Designing a minibinder against a YCII-related domain-containing protein from Spirosoma

Target sequence: MQYVVHAYDHTDADALDRRMATRPAHLDYVRELKAKGQFVLGGALLDPVGQMIGSMLLLDLETEEQLADYLKSDPYIVQGVWDKVDVKPFRRADV

Starting binder sequence: SPLTPEEEKEKAIRRFFEMFEMAKEAHAEGDAEEAQDAVNFGEQYILKIKKYGPLSEEIKAIFERMKELLAELQ

Folding the sequences together gives this model.
């Protein structure tokens, strides 16, 4: 099952520093997911003026347990970079 | 403890210069994604600095240079 993740950063005065400091661990974790075939694509969500406000990921997971493990493990979740995380099951259009 | 406004400005300036170093290293390694991230973080640190007054000409010139480094990789 594919899952789309929309995550939104905290907006406190230290939020940008936490994202910057946590970024290497997040990228390493995403590379691990990619090696397992569990990461399809992702990147920063931007506001209309190009500021980073969050992240989007498209995951490909076999079980809901793997999704629960992701939500406990992503360094951006663990270190409090993301305030809100929305997850939806996702079906690609056949076009 | 909370930082004073002057300390917050100085911290944002230090972070901005760190993003300039990141952009230079990314450019030297041919890493376009890392250079793009340096520009994105750099711009957001500029917005923090601007809370405390207009940007110096040095910071403006450095940010233009960071964008040029990214453009050379694209």
């Amino acid at each position: 099952m594919q899952y789309v993740v929309h995550a939104y950063d905290h907006t406190d005065a230290d939020a940008l520093d936490r994202r910057m400091a946590t970024r290497p661990a997040h990228l390493d974790y995403v590379r691990e997911l990619k090696a397992k075939g569990q990461f399809v694509l992702g990147g920063a969500l931007l506001d209309p003026v190009g500021q980073m406000i969050g992240s989007m990921l498209l995951l490909d997971l076999e079980t809901e347990e793997q999704l629960a493990d992701y939500l406990k493990s992503d360094p951006y979740i663990v270190q409090g970079v993301w305030d809100k995380v929305d997850v939806k099951p996702f079906r690609r259009a056949d076009v | 403890s909370p930082l004073t406004p002057e300390e917050e400005k100085e911290k944002a300036i230090r972070r901005f210069f760190e993003m300039f170093e990141m952009a230079k290293e990314a450019h030297a390694e041919g890493d376009a994604e890392e250079a793009q991230d340096a520009v994105n973080f750099g711009e957001q640190y500029i917005l923090k600095i601007k809370k405390y007054g207009p940007l110096s000409e040095e910071i403006k010139a450095i940010f233009e240079r960071m964008k040029e480094l990214l453009a050379e990789l694209q």

All structures, and all judgments of whether binding rose, fell or held, were computed rather than measured.

Step 1. The swap E7->Q removed a negative charge from the binder's first helix, where E7 had no steady contact with the target. With E7->Q, the complex was predicted to stay about as stable as before. Q7 made no lasting contact either, so the charge probably mattered little this far from the interface. The starting design remained the incumbent, the best design so far and the basis for the next swap.

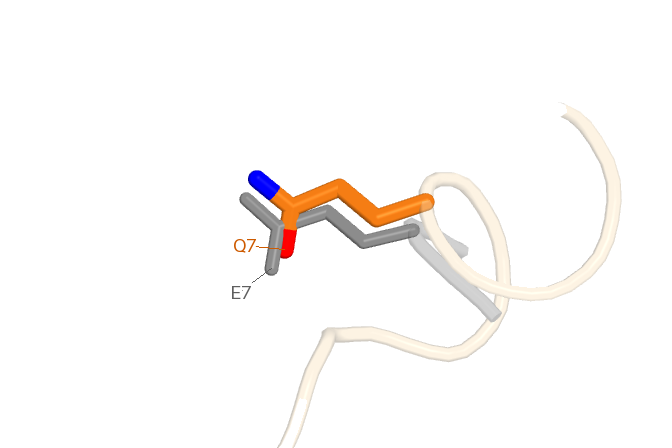
The E7->Q site, with no target residue near enough to draw; close-ups show the old side chain in gray, the new one in orange and target residues in blue. Throughout, dashed lines are the polar contacts of just the one model drawn; the description keeps to bonds found in a majority of the models.

Step 2. E18->W placed a large aromatic ring on the first helix, where the glutamate had only grazed target M20. Under E18->W, predicted binding was far worse, and the swap was dropped. The variant could not be placed on the target with confidence. Tryptophan may have been too bulky for this edge of the interface, but the faint original contact does not explain so large a loss.

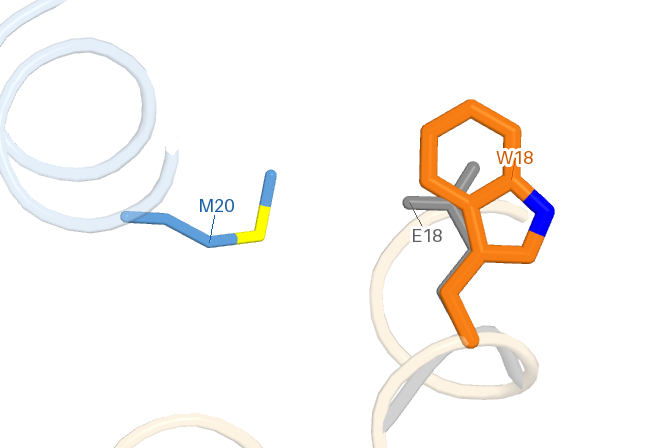
E18->W beside target M20, with the variant overlaid on the earlier design's pose.

Step 3. Q44->S + Y45->W changed neighboring residues on the binder's second helix. Q44 had packed against target L16, Q51 and M52 and hydrogen-bonded to the M52 backbone, while Y45 had rested on target L16 and M20 and hydrogen-bonded to D17. Were this pair adopted, the target would be expected to be held much more weakly, so the incumbent stood. No reliable binding pose emerged. Serine is probably too short to reach the backbone as glutamine did, and tryptophan lacks the tyrosine hydroxyl, but the damage could not be assigned to either swap alone.

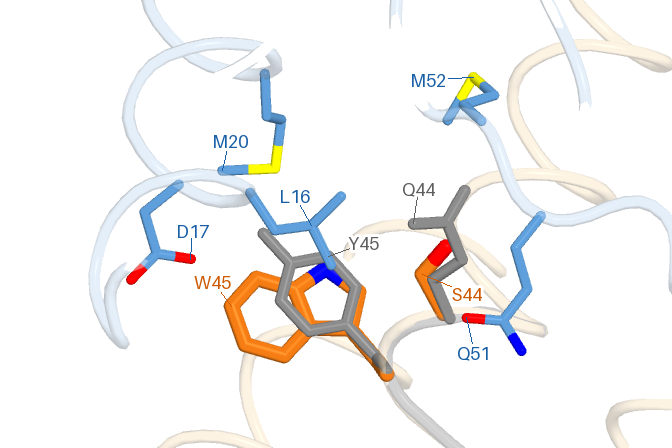
Q44->S + Y45->W overlaid on the earlier design's pose, with target L16, D17, M20, Q51 and M52.

Step 4. F41->H altered the middle of the second helix, where the phenylalanine lay among target L16, R19, M20, R23 and M52. The F41->H variant's predicted binding was far weaker than the incumbent's, and it was set aside. H41 still touched target M20, R23 and M52 but no longer packed against L16 or R19. Binder Q44 gained a hydrogen bond to the target's G50 backbone, while binder R15 and N40 came away from target M20 and M52, respectively. Leucine, methionine and the hydrocarbon stems of arginine form a largely nonpolar surface, which a smaller, more polar ring probably covered poorly.

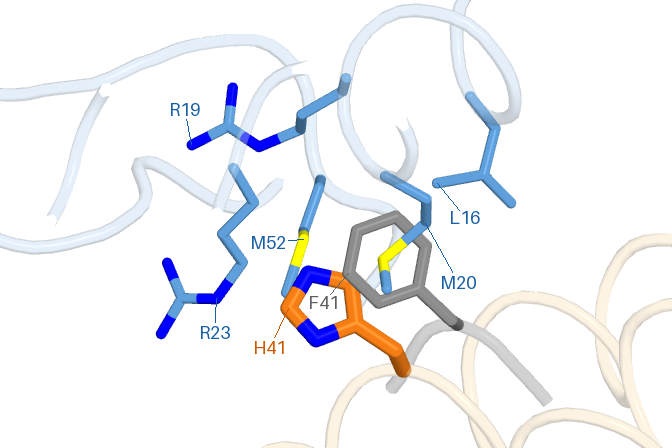
F41->H among target L16, R19, M20, R23 and M52.

Step 5. F41->S replaced the same ring, seated between the target's L16–R23 helical stretch and its loop residue M52, with a small polar side chain. The prediction for F41->S: a far worse binder. The model found no convincing way to dock it, and F41 stayed. Serine would presumably leave a cavity where the ring had buried nonpolar surface on both proteins.

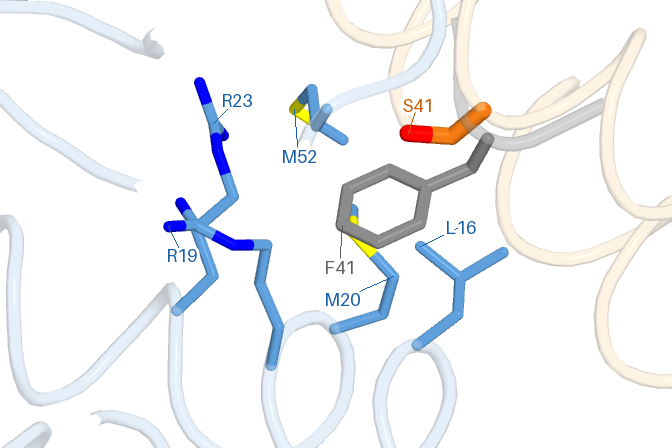
F41->S with target L16, R19, M20, R23 and M52.

Step 6. F41->Y added a hydroxyl to the ring that touched target L16, R19, M20, R23 and M52. Owing to F41->Y, the modelled complex weakened, though less than with histidine or serine, and the swap was not kept. Y41 preserved the ring's contacts, but binder R15 stopped packing against target M20. The pocket seemed to favor a six-membered aromatic ring without a polar tip, perhaps because a partly buried hydroxyl gives up water without finding a good partner.

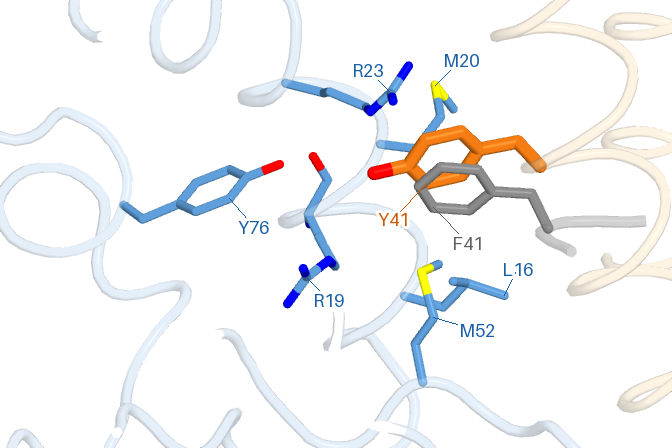
F41->Y surrounded by target L16, R19, M20, R23, M52 and Y76.

Step 7. E34->D shortened an acidic side chain early in the second helix, where E34 had formed a salt bridge with target R23. Under E34->D, binding was predicted to be better, and this variant became the incumbent. D34 made the same salt bridge, so the contacts did not account for the gain. A shorter side chain has less freedom to lose on binding, which may have helped.

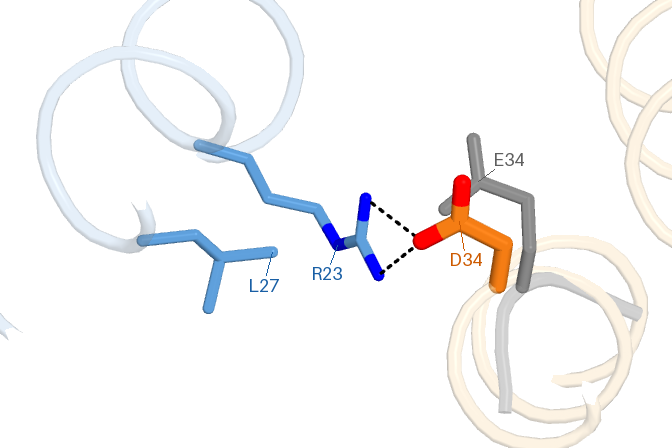
E34->D near target R23 and L27.

Step 8. Q44->E exchanged an amide for a carboxylate of almost the same shape, at the residue that lay against target L16, Q51 and M52 and hydrogen-bonded to the M52 backbone. With Q44->E in place, the target was predicted to be held far more weakly, and glutamine was retained. E44 kept those local contacts, yet binder D34 lost its salt bridge to target R23, and binder R15 and N40 lost their packing on target M20 and M52. A likely cause was the cost of partly burying a charge, which may have shifted the binder enough to disturb distant contacts.

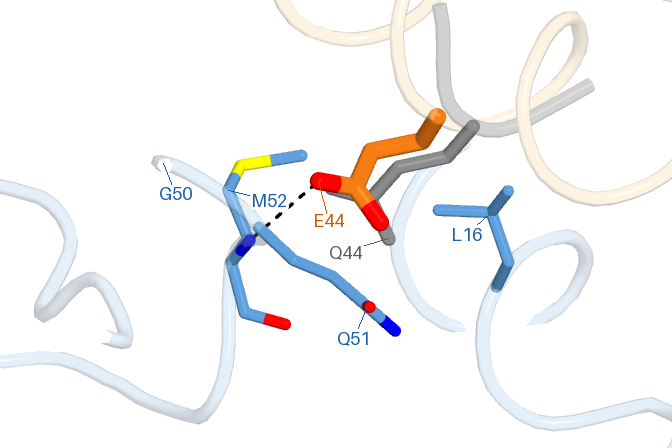
Q44->E against target L16, G50, Q51 and M52.

Step 9. F41->M + Q44->N substituted a flexible chain for the ring in the pocket around target M20 and R23, and shortened the amide that reached the target's M52 backbone. Both original residues had also touched target L16. This variant's computed binding was far weaker than that of the incumbent, which stayed unchanged. Its position on the target was uncertain. Methionine lacks a flat face and asparagine has less reach than glutamine, so either or both could have been responsible.

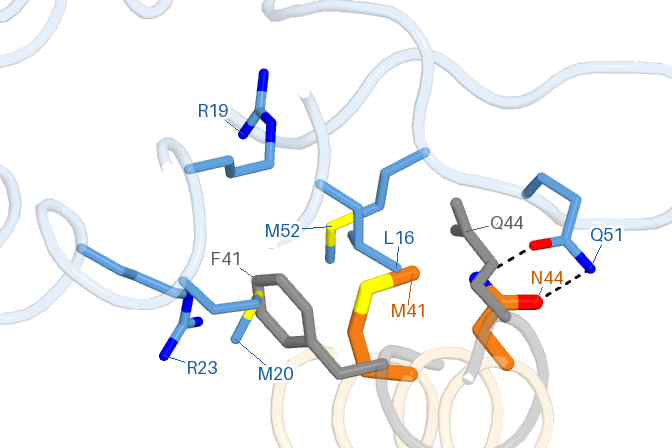
F41->M + Q44->N with target L16, R19, M20, R23, Q51 and M52.

Step 10. E33->D + N40->K involved the second helix, where E33 had brushed target R23 and N40 had packed against target M52. The predicted result of E33->D + N40->K: a worse binder, which was not carried forward. D33 had no steady contact, and K40 brought a positive charge close to target R23. Binder D34 lost its bridge to that arginine and binder R15 left target M20, although binder Q44 and L47 gained contacts with target G50. Repulsion between lysine and arginine was a plausible cause, but neither swap was tested alone.

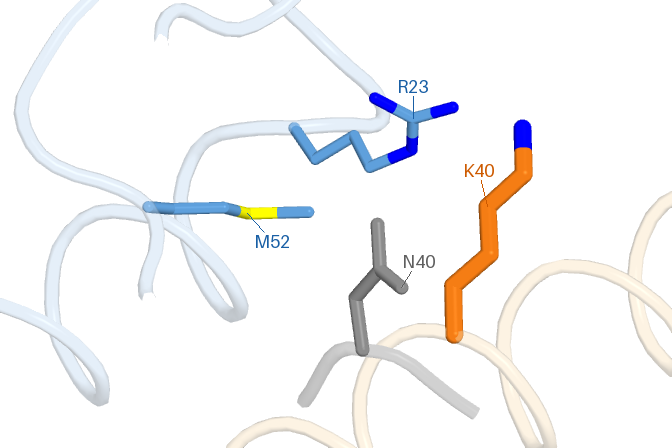
The N40->K swap near target R23 and M52.

Step 11. M22->L + Y45->N touched both helices. M22 had packed against target R23, and Y45 had covered target L16 and M20 while hydrogen-bonding to D17. Owing to these swaps, the complex was predicted to weaken greatly, and both were discarded. No dependable pose was obtained. Asparagine could hardly supply both the nonpolar face and the long reach of tyrosine, although branched leucine may also have fitted poorly in place of methionine.

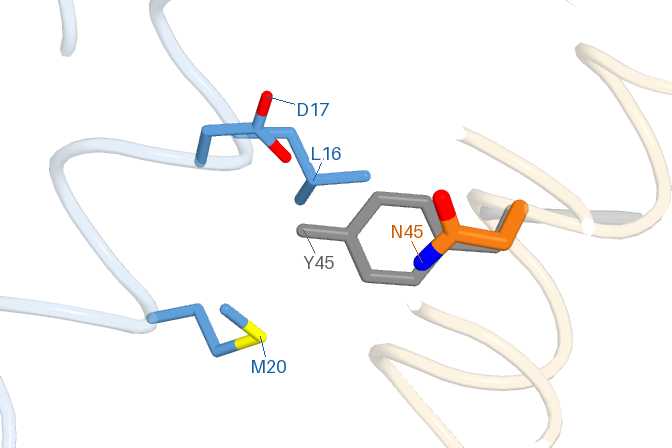
Y45->N overlaid on the earlier design's pose, with target L16, D17 and M20.

Step 12. E29->A trimmed an acidic residue at the end of the first helix that had no persistent contact with the target. Under E29->A, predicted binding was essentially unaffected, and the incumbent kept its place. A29 also stayed clear of the target. As at binder position 7, a charge outside the interface appeared to contribute little.

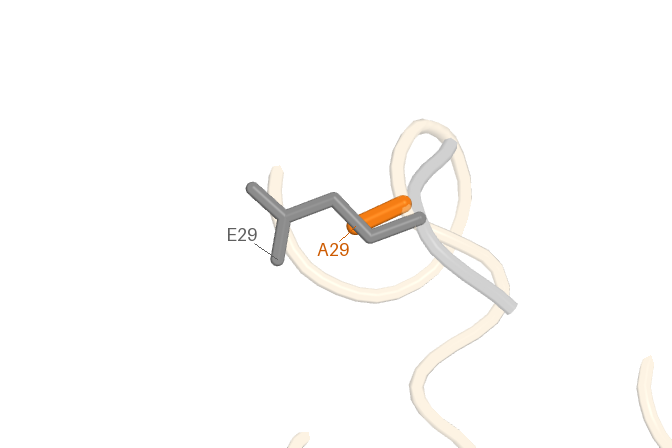
The E29->A site, with no target residue close enough to be drawn.

Step 13. F41->G + K48->P removed the ring from the pocket lined by target L16, R19, M20, R23 and M52, and replaced a lysine that had leaned on target L16 and hydrogen-bonded to the A13 backbone. Should these swaps be adopted, the model indicated, the target would be held much more weakly, so neither was kept. G41 only skimmed target L16 and M52, and P48 made no steady contact. Binder M22 moved against target M20, while binder R15 and Y45 lost their packing there. Besides stripping away contacts, glycine and proline both tend to destabilize helices, so each may have contributed.

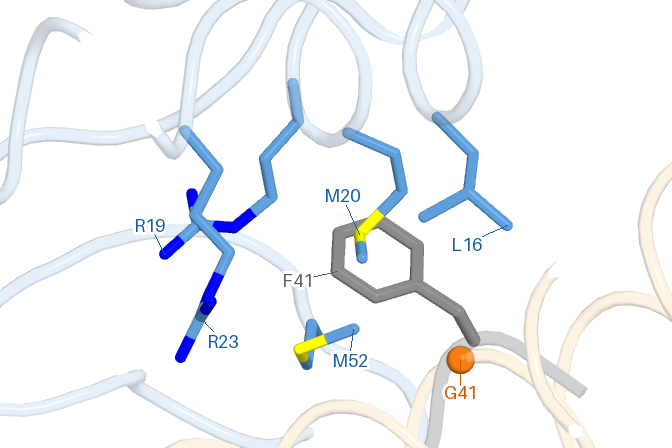
The F41->G swap with target L16, R19, M20, R23 and M52.

Step 14. L47->F enlarged a nonpolar residue on the second helix that had rested against Q51 in a target loop. The L47->F variant was computed to bind far more weakly than the incumbent and was rejected. F47 still packed against target Q51, and no contact changed elsewhere, leaving the loss unexplained. A rigid ring may simply have suited this spot less well than leucine.

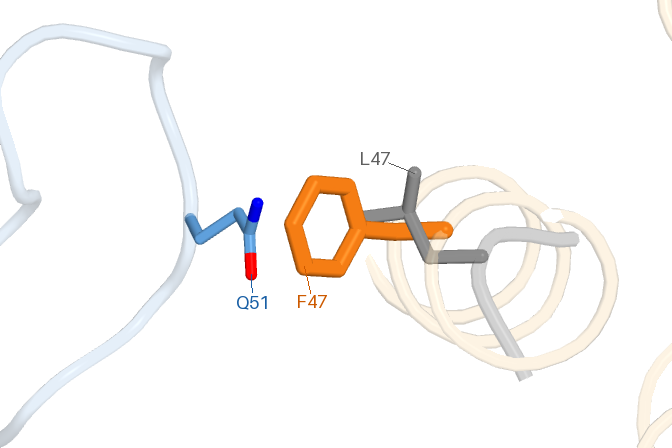
L47->F beside target Q51.

Step 15. F41->R + K48->N put a positive charge where the ring had met target L16, R19, M20, R23 and M52, and shortened the residue that had reached target A13 and L16. The forecast for F41->R + K48->N: a far worse binder, leaving the incumbent in place. The variant had no well-defined binding mode. An arginine near target R19 and R23 would probably be repelled, consistent with the earlier preference for a nonpolar ring, but the loss of K48 could also have mattered.

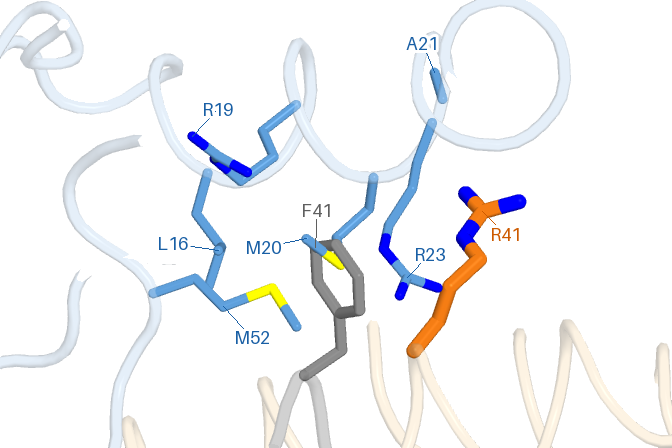
The F41->R swap among target L16, R19, M20, A21, R23 and M52.

Step 16. L47->Y introduced a hydroxyl-bearing ring in place of the leucine that touched target Q51. Owing to L47->Y, the predicted complex weakened, though less severely than with phenylalanine, and leucine stayed. Y47 kept the contact with target Q51, so again the contacts offered no explanation. Both aromatic variants suggested that extra bulk was unhelpful here, with the hydroxyl perhaps making a ring more tolerable beside a polar loop.

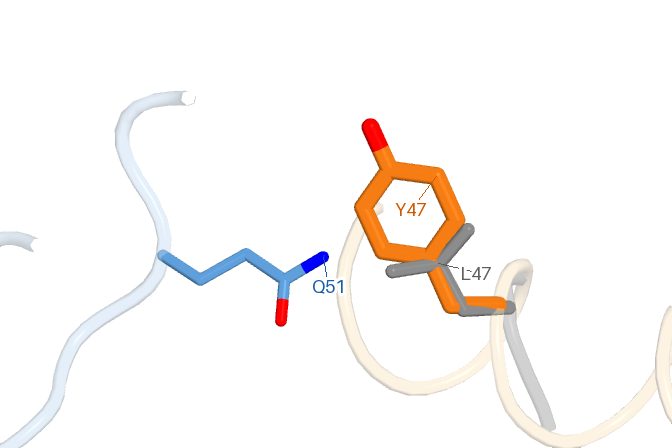
L47->Y beside target Q51.

Step 17. A32->V + D34->L added nonpolar bulk near the start of the second helix. A32 had no steady target contact, whereas D34 had formed a salt bridge with target R23. Under A32->V + D34->L, modelled binding was better, and the variant became the incumbent. Neither new side chain touched the target consistently. Instead, binder E33 gained a salt bridge with target R31, and binder Q44 added a hydrogen bond to the target's G50 backbone. Binder R15 and Y45 no longer packed against target M20, nor binder N40 against target M52. The benefit was probably indirect, perhaps a small change in how the helix sat, and could not be credited to either swap alone. The salt bridge from position 34 was evidently dispensable in this setting.

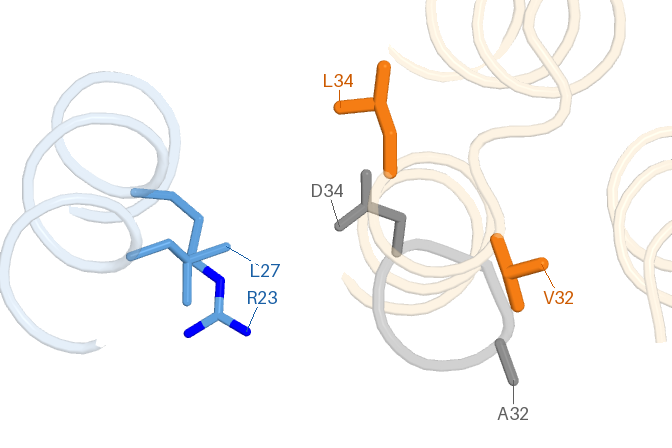
A32->V + D34->L, with target R23 and L27.

Step 18. D37->A removed a carboxylate from the second helix, where D37 had both packed against target R23 and formed a salt bridge with it. Were D37->A adopted, the target would be expected to be held far more weakly, so aspartate was retained. A37 made only glancing contact with target R23. With leucine at binder position 34, the swap probably left that arginine at the interface without an acidic partner.

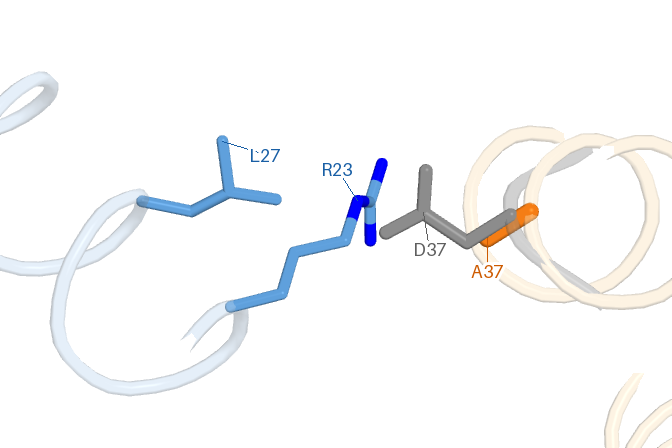
D37->A near target R23 and L27.

The best design overall was the one from step 17. It differed from the start by A32->V + E34->L, position 34 having passed through aspartate. Its modelled interface was confident, and it was predicted to bind far better than the starting design.

Final binder sequence: SPLTPEEEKEKAIRRFFEMFEMAKEAHAEGDVELAQDAVNFGEQYILKIKKYGPLSEEIKAIFERMKELLAELQ

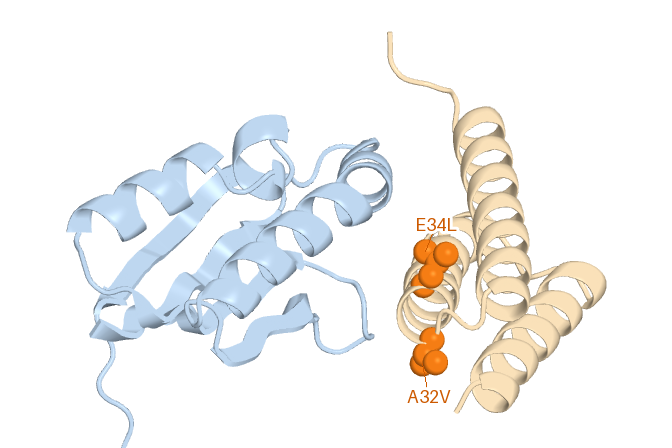
The whole final complex, with the target in pale blue, the binder in pale orange and the side chains that differ from the start as orange spheres.

For this target, the predictions favored an interface built on the binder's second helix, with phenylalanine at position 41 filling the pocket of target L16, R19, M20, R23 and M52. They also favored an acid at binder position 37 to pair with target R23, a neutral glutamine at 44 to hydrogen-bond to the target's G50 and M52 backbone, and leucine at 47 against target Q51. Binder Y45 and K48 covered target L16 and hydrogen-bonded to D17 and the A13 backbone, respectively, and appeared worth keeping, although they were changed only alongside other residues.

Around this core, the final model paired binder K11 with target D14 and D17, binder R15 with target D17, and binder M19 with target M20, though none of these binder residues was varied. Valine at binder position 32 and leucine at 34 were favored together, accompanied by a salt bridge from binder E33 to target R31, while positions 7 and 29 tolerated the neutral residues tried. The predictions argued against smaller or more polar residues at binder position 41, a negative charge at 44, loss of the acid at 37, aromatic rings at 47 and tryptophan at 18. With less certainty, they also argued against positive charge near target R23 and helix-breaking residues along the binding face.